The target is a SiaC family regulatory phosphoprotein domain-containing protein from Bacteroidota, possibly just one domain of it. The site was a helical surface mixing exposed leucines with lysines and an acidic stretch, and the binder was a 114-residue nanobody.

Target sequence: MEDLFYEATHSTPGIALNSSTGTIELYGRSIPENAMNVYKPVLNWLDKYSVQPKETTTLNFKIEFFNTSSSKFILQILKKLEELHRQNFEVKVNWFYNDEDILDLAEDYKELVKIPFAFHEAVLK

Starting nanobody: QVQLVESGGGLVQVGGSLRLSCVVSGSVSDILAMGWYRQAPGKRREMVADIRLSGRANYAGSVKGRFTISRDNAKKTSYLQMNNVKPEDTGVYYCRLLGDGDYWGQGTQVTVSS

Co-folded model of the target and the binder:
């Protein structure tokens, strides 16, 4: 199974999907005109990864800003992780934030999915 | 299938009040936010207000202090209370639901007359 890497741009997030470590990292800014084009590869990767997942799957969420169209795909990613958790695989979400508004958004997502979240205050670039 | 049905639109006099309702029907289990948008003739659809799961609300500057958004999660309903309406508030008002999908209603007409 291939790893997937996209460099961050001004309007699209950096994406690092590592199947050998079970690590998913999203960073930068997510304000794409077509969020489907950005996130569909991540969702497809997760579907393939979930056939034979690692014992532990970790999401490192480092996006400093995201628009409304990105919000639904972020929830879809979290729902796929919740399914792994429901199947008794360990799942961790590390959510990095730089202000209280971002933390409040993260708390909304935590309320909707039954998987472990850890919140980390950090300087995001 | 998820459907959003707006109601409460109509004719209102300048300075008057109107309450819009949006009822969500169908199988939706996860709602991040509900919102109201409006579109005047010849203009782009613009955000009016949204309300998150926590109850925190955001408003467009043009309606802040006059409009109030609320939600009843048990009834899967959002409300937009429009007070002290102005001619600029005329347009079609659309309900929006954001969750693991992005859903819109058909819209309800609000017309502010002098």
């Amino acid at each position: 199974m291939e790893d997937l890497f996209y460099e961050a741009t001004h309007s699209t997030p950096g994406i690092a999907l590592n199947s050998s470590t079970g690590t998913i990292e999203l960073y930068g800014r997510s304000i794409p005109e077509n969020a489907m084009n950005v996130y569909k590869p991540v969702l497809n990767w997760l579907d393939k990864y979930s056939v034979q997942p690692k014992e532990t799957t970790t999401l490192n969420f480092k996006i400093e800003f995201f628009n409304t169209s990105s919000s639904k795909f972020i929830l879809q990613i979290l729902k796929k992780l919740e399914e792994l958790h429901r199947q008794n695989f360990e799942v961790k979400v590390n959510w990095f934030y730089n202000d209280e508004d971002i933390l409040d958004l993260a708390e909304d997502y935590k309320e909707l999915v039954k998987i472990p979240f850890a919140f980390h205050e950090a300087v995001l670039k | 299938q998820v459907q959003l049905v707006e109601s409460g639109g109509g004719l209102v006099q300048v300075g008057g009040s109107l309450r819009l309702s949006c009822v969500v029907s169908g199988s939706v289990s996860d709602i991040l936010a509900m919102g109201w948008y409006r579109q005047a003739p010849g203009k782009r659809r613009e955000m009016v207000a949204d309300i998150r799961l926590s109850g925190r609300a955001n408003y467009a500057g043009s309606v802040k202090g006059r409009f109030t958004i609320s939600r009843d999660n048990a009834k899967k309903t959002s409300y937009l209370q429009m007070n002290n309406v102005k001619p600029e508030d005329t347009g079609v008002y659309y309900c929006r639901l954001l969750g693991d999908g992005d859903y819109w209603g058909q819209g309800t007409q609000v017309t502010v007359s002098s």

All structures and binding effects here are model predictions, and experiments might show something different. Numbering runs sequentially along each chain, without an antibody scheme.

At the start, the nanobody's CDR1 lay against target Leu75, Lys79, Tyr109 and Leu112. CDR2 faced the acidic stretch of Asp101, Asp104 and Asp108, and CDR3 met Thr68, Lys72, Leu75 and Gln76. Each round mutated the template, meaning the best design so far, and was compared with it.

Round 1, D100K in CDR3, gave a predicted loss. Binder Asp100 had rested against target Leu75 and made a backbone hydrogen bond to Gln76, but the mutant could not be placed reliably. A positive charge may be unwelcome near the target's Lys72 and Lys79.

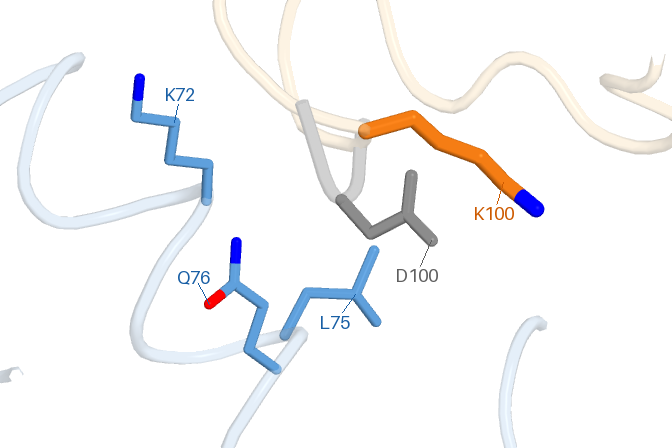
D100K laid onto the earlier pose, with the old side chain gray, the new one orange, and target Lys72, Leu75 and Gln76 blue. Throughout, dashed lines are the polar contacts of just the one model drawn; the discussion ignores those that don't recur across predictions.

In round 2, R52F in CDR2 brought a predicted loss. Binder Arg52 had formed salt bridges to target Asp104 and Asp108 while lying against Leu105. Phenylalanine cannot pair with acids, which may be why no convincing complex emerged.

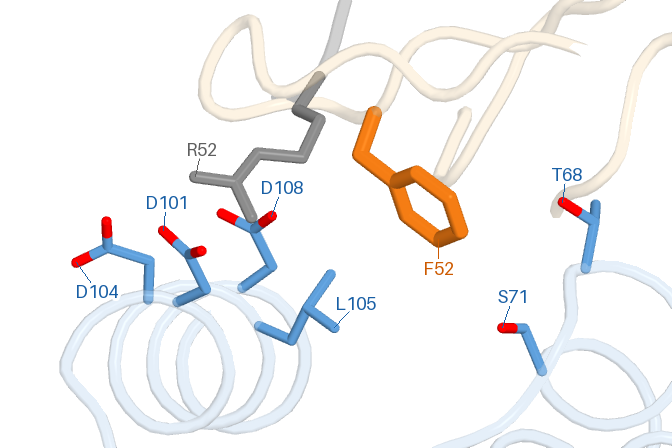
R52F near target Asp104, Leu105 and Asp108.

Round 3 combined D30E/R52Y/S54H/R56Y, for a predicted loss. The tyrosines removed both arginines facing the target's acids, Glu30 lengthened the partner of target Lys79, and His54 replaced a serine grazing Asp108. The pose became uncertain, plausibly through lost charge pairing, though no mutation was isolated.

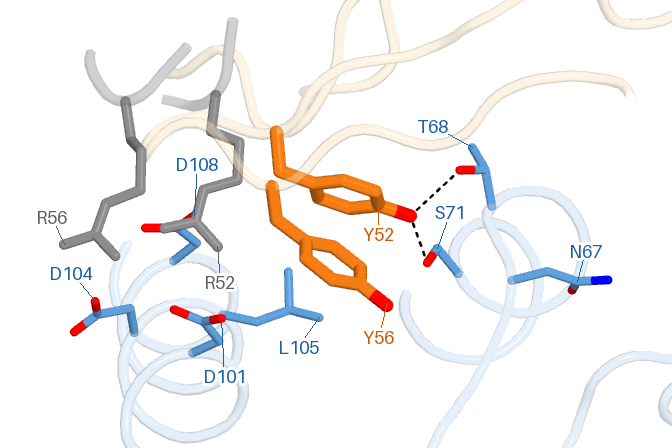
R52Y and R56Y with target Asp101, Asp104 and Asp108.

I31D in CDR1 came out as a predicted loss in round 4. Binder Ile31 had only brushed target Leu112, so its contacts hardly explain why the mutant lacked a dependable pose.

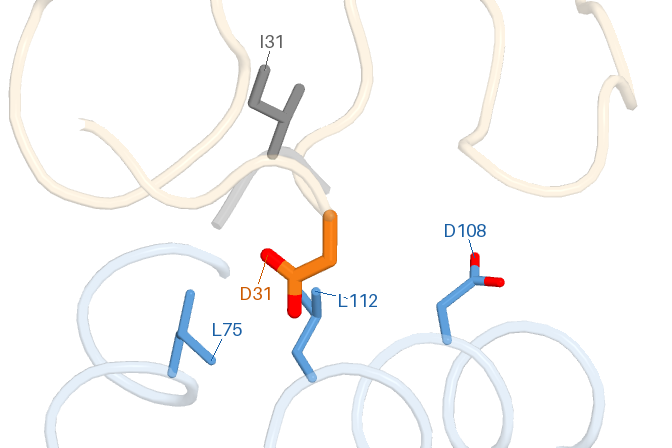
I31D overlaid on the earlier pose, with target Leu75, Asp108 and Leu112.

Round 5 tried L98F in CDR3, and the result was a predicted loss. Binder Leu98 had sat against target Thr68. The phenylalanine version found no clear placement, perhaps because a rigid ring fits that space poorly.

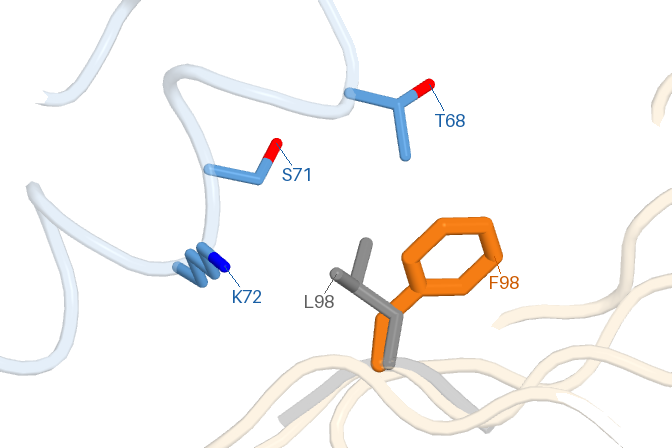
L98F beside target Thr68, Ser71 and Lys72.

For round 6, R52W/L53G/S54T/L98A produced a predicted loss, with the binding geometry unresolved. Besides removing the charge at 52, it stripped away the leucine touching target Glu111 and Leu112 and shortened the one touching Thr68. Any of these, or the added methyl at 54, could have contributed.

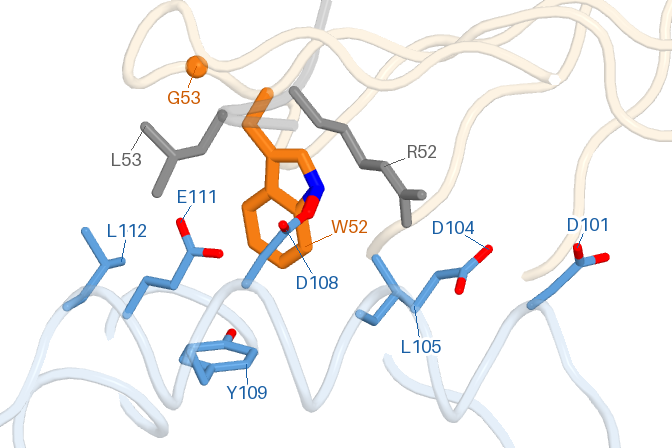
R52W and L53G with target Asp104, Asp108, Glu111 and Leu112.

Round 7's R52F/L53V/L98D/D102S led to a predicted loss and no trustworthy pose. R52F had already done that alone. The effects of shortening binder Leu53, putting an acid by target Thr68 and trimming binder Asp102 beside Lys72 therefore could not be read.

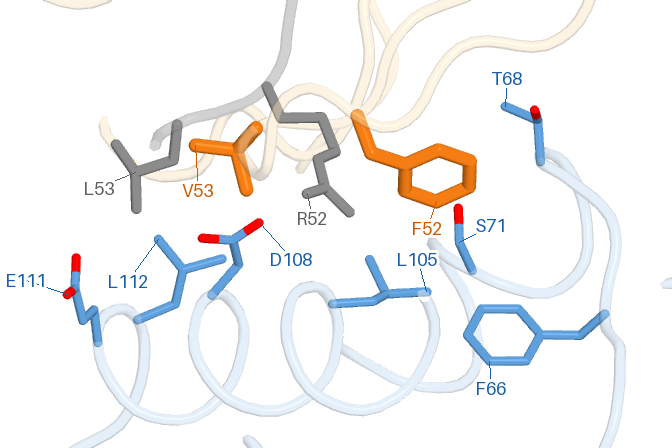
R52F and L53V with target Leu105, Asp108, Glu111 and Leu112.

Round 8 tested R52S, a predicted loss. Serine is polar but neutral, and probably too short to reach target Asp104 and Asp108. Its placement was uncertain too, suggesting that aromatic bulk had not been the only problem at 52.

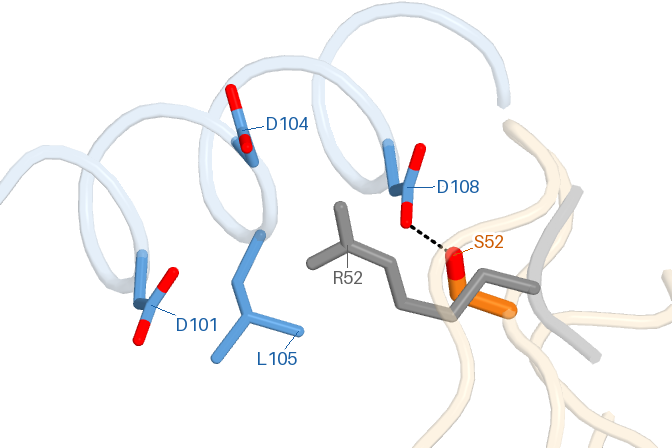
R52S facing target Asp104, Leu105 and Asp108.

With L32F/L53I/R56P/G101F, round 9 returned a predicted loss. The set enlarged binder Leu32 against target Leu75, Tyr109 and Leu112, reshaped Leu53, and removed Arg56's salt bridges to Asp101 and Asp104. Adding proline and replacing a glycine could also have strained the loops. No reliable complex remained to separate these possibilities.

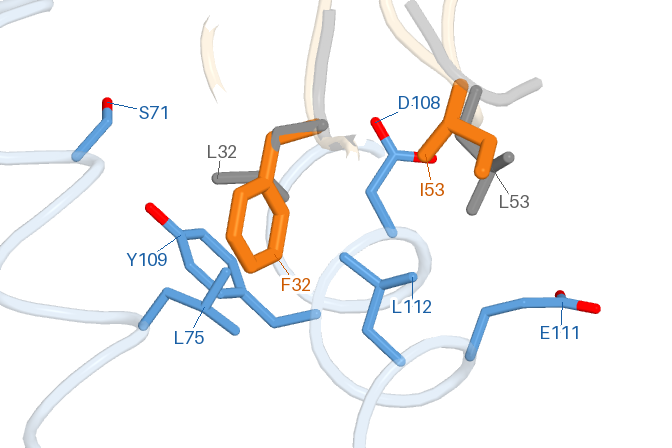
L32F and L53I superimposed on the earlier pose, near target Leu75, Tyr109, Glu111 and Leu112.

Round 10, D100L, gave a large predicted gain. Binder Leu100 kept the Leu75 contact and the backbone hydrogen bond to target Gln76, and now also nestled against Gln76. Elsewhere, binder Leu32 reached Ser71 and Ser54 made a backbone hydrogen bond to Asp108, while Asp30 slipped off Leu112. A nonpolar side chain probably covers target Leu75 better than either charge did. This became the template.

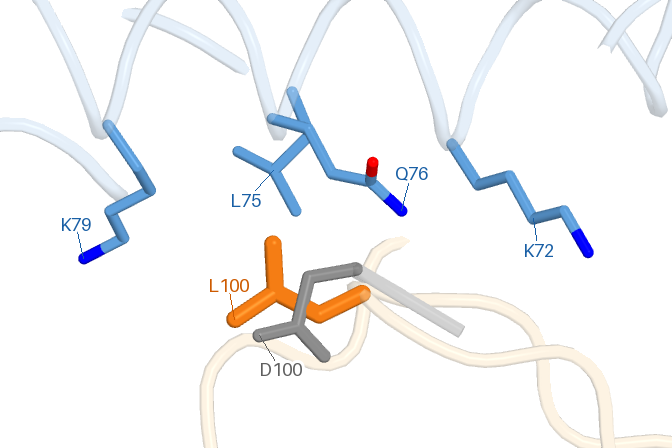
D100L among target Lys72, Leu75, Gln76 and Lys79.

S54R in CDR2 yielded a predicted gain in round 11. Binder Arg54 retained serine's backbone hydrogen bond to target Asp108. It added salt bridges to Asp104 and Asp108, a hydrogen bond to the Asp104 backbone, and packing along Glu107 and Asp108, although Arg52 lost some packing against Asp104. Arginine's reach and charge appear well suited to this acidic helix, and it joined Leu100 in the template.

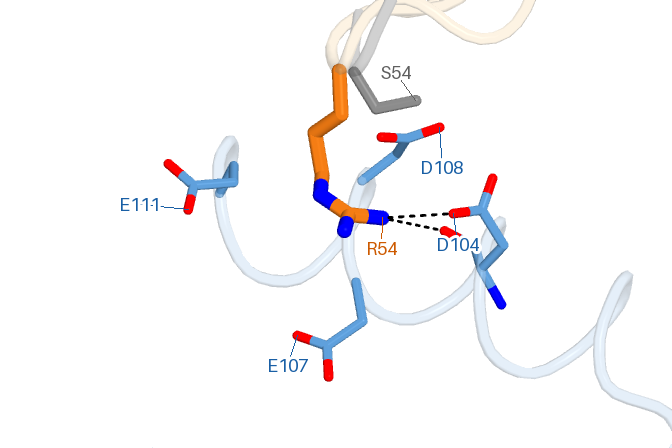
S54R alongside target Asp104, Glu107, Asp108 and Glu111.

Round 12 made R56K in CDR2, with essentially no predicted change. Lysine kept the salt bridge to target Asp101, so either positive side chain seemed adequate. The template retained arginine.

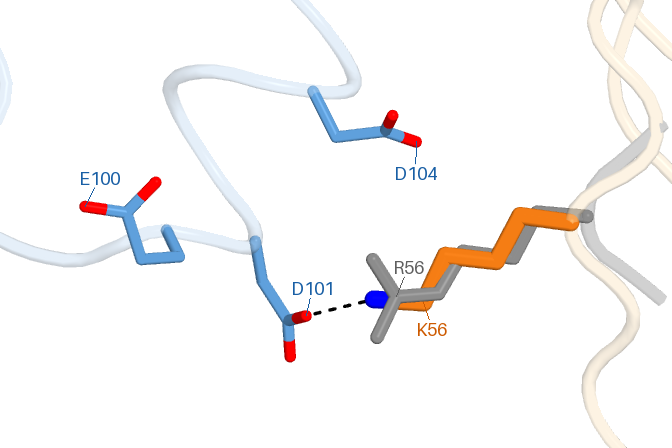
R56K near target Glu100, Asp101 and Asp104.

In round 13, L32F in CDR1 registered a predicted loss. Like leucine, the ring touched target Tyr109 and Leu112, and it also reached Leu105 and Asp108, but binder Leu98 came away from Thr68. The extra bulk may have shifted the nanobody, gaining contact locally at a cost elsewhere.

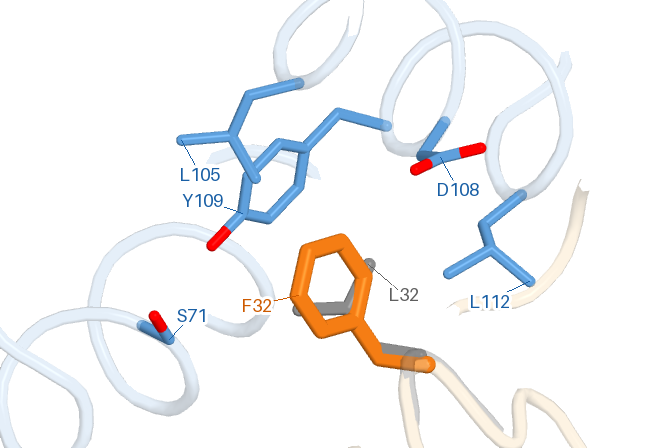
L32F among target Leu105, Asp108, Tyr109 and Leu112.

Round 14's L32W caused a large predicted loss. Where leucine had fitted against target Tyr109 and Leu112, tryptophan left the pose undetermined. Together with phenylalanine, this suggested a size limit.

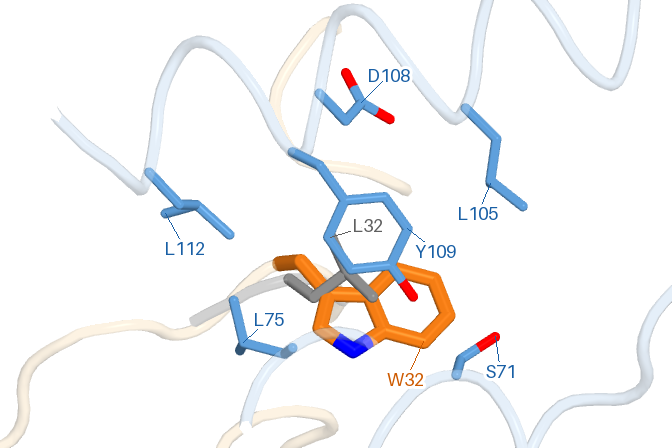
L32W with target Leu75, Tyr109 and Leu112.

R56Y, in round 15, was a predicted loss. The salt bridge to target Asp101 disappeared, and tyrosine merely skimmed Asp104. Binder Arg52 also traded its Asp104 salt bridge for simple packing. Since lysine had been tolerated, charge was the likely requirement at 56.

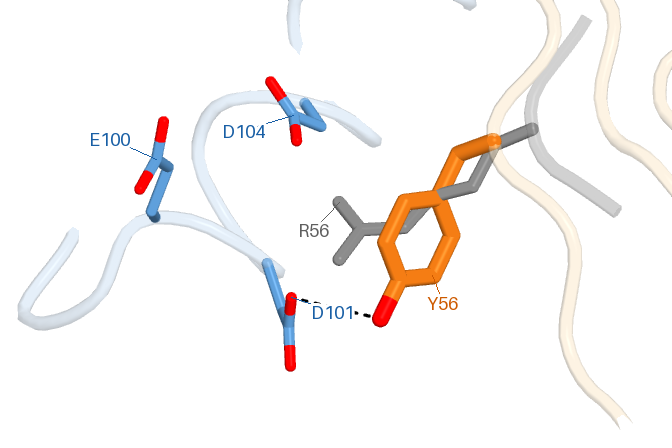
R56Y near target Glu100, Asp101 and Asp104.

Round 16 introduced R52V, and a large predicted loss followed. Valine could not replace the salt bridges to target Asp104 and Asp108, and no credible pose was found. Even with Arg54 pairing with those same acids, Arg52 still seemed necessary.

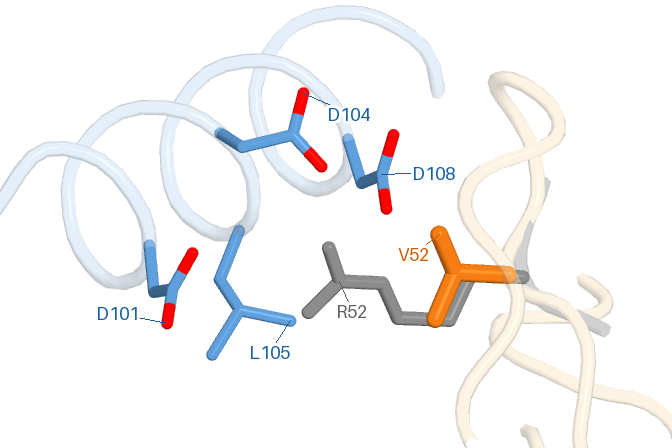
R52V opposite target Asp104, Leu105 and Asp108.

In round 17, D30I/L32I/R52H/D102W resulted in a large predicted loss. It removed the acid paired with target Lys79, reshaped the leucine against Tyr109 and Leu112, swapped Arg52 for a mostly neutral histidine, and added bulk near Lys72. With the complex poorly defined, position 52 was a reasonable but unproven suspect.

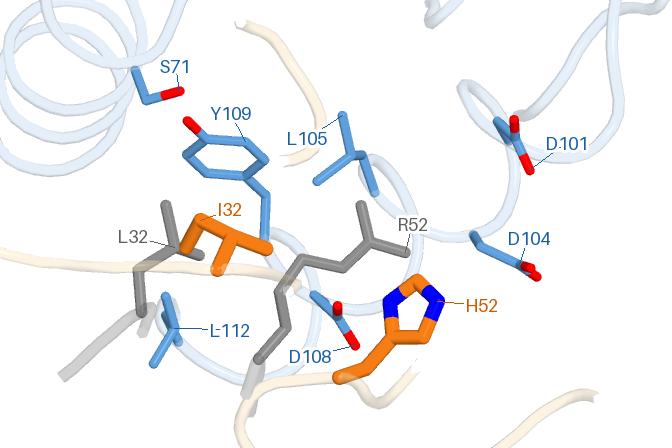
R52H and L32I with target Asp104, Asp108, Tyr109 and Leu112.

Round 18 was I31L, which gave a large predicted loss. Binder Ile31 had only marginal contact with target Leu112, yet this conservative swap left no reliable placement. The contacts don't explain it, though isoleucine might support the shape of CDR1.

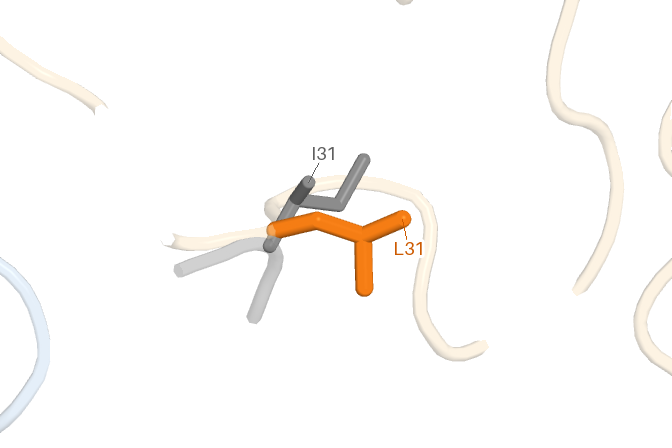
I31L laid over the earlier pose, with no target residue close enough to draw.

Round 19 combined A33S/R56K/L98I/G99A and showed a predicted gain. Binder Ile98 kept the target Thr68 contact and added Lys72, while Lys56 still paired with Asp101. Position 33 remained without steady contact, and 99 still only grazed Lys72 and Leu75. Binder Arg54 gained a salt bridge to Glu107 as Arg52 lost its bridge to Asp108. Ile98 may have helped, but no mutation can be credited individually, and R56K alone had been neutral. All four were kept.

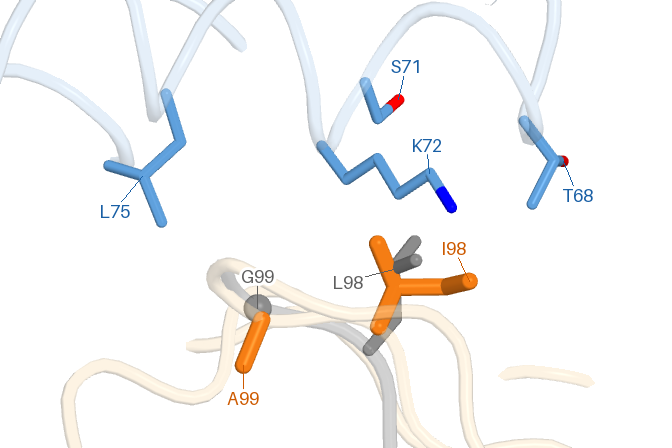
L98I and G99A beside target Thr68, Ser71, Lys72 and Leu75.

That made A33S/S54R/R56K/L98I/G99A/D100L the best design overall, with a confidently modelled interface and a large predicted gain over the start.

Final nanobody: QVQLVESGGGLVQVGGSLRLSCVVSGSVSDILSMGWYRQAPGKRREMVADIRLRGKANYAGSVKGRFTISRDNAKKTSYLQMNNVKPEDTGVYYCRLIALGDYWGQGTQVTVSS

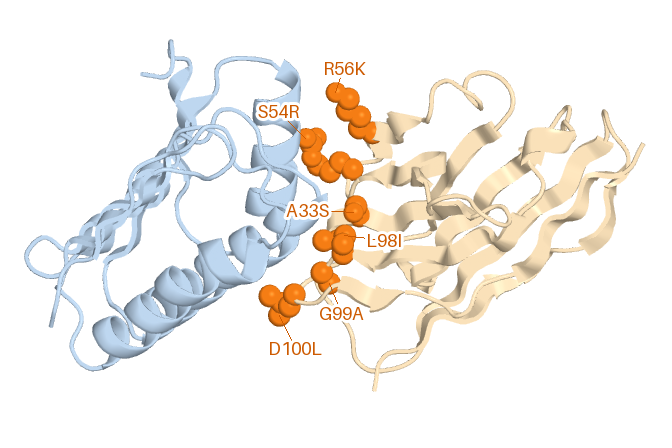
The final complex, with the target pale blue, the binder pale orange, and side chains that differ from the start as orange spheres.

Against this target, the predictions favor positive charge in CDR2 facing the acidic helix. That means Arg52 toward target Asp101 and Asp104, Arg54 toward Asp104, Glu107 and Asp108, and lysine or arginine at 56 toward Asp101.

They also favor medium-sized aliphatic side chains on the neighboring surface: Leu100 over target Leu75 and Gln76, Leu32 against Leu75, Tyr109 and Leu112, and isoleucine or leucine at 98 by Thr68. Binder Asp30 (paired with Lys79), Leu53 (against Glu111 and Leu112) and Asp102 (against Lys72) completed the interface, but none was tested alone.

The changes to avoid, on these predictions, are neutral residues at 52, aromatic rings at 32, 56 or 98, a charged side chain at 100, and replacing Ile31, which was sensitive despite making so little contact.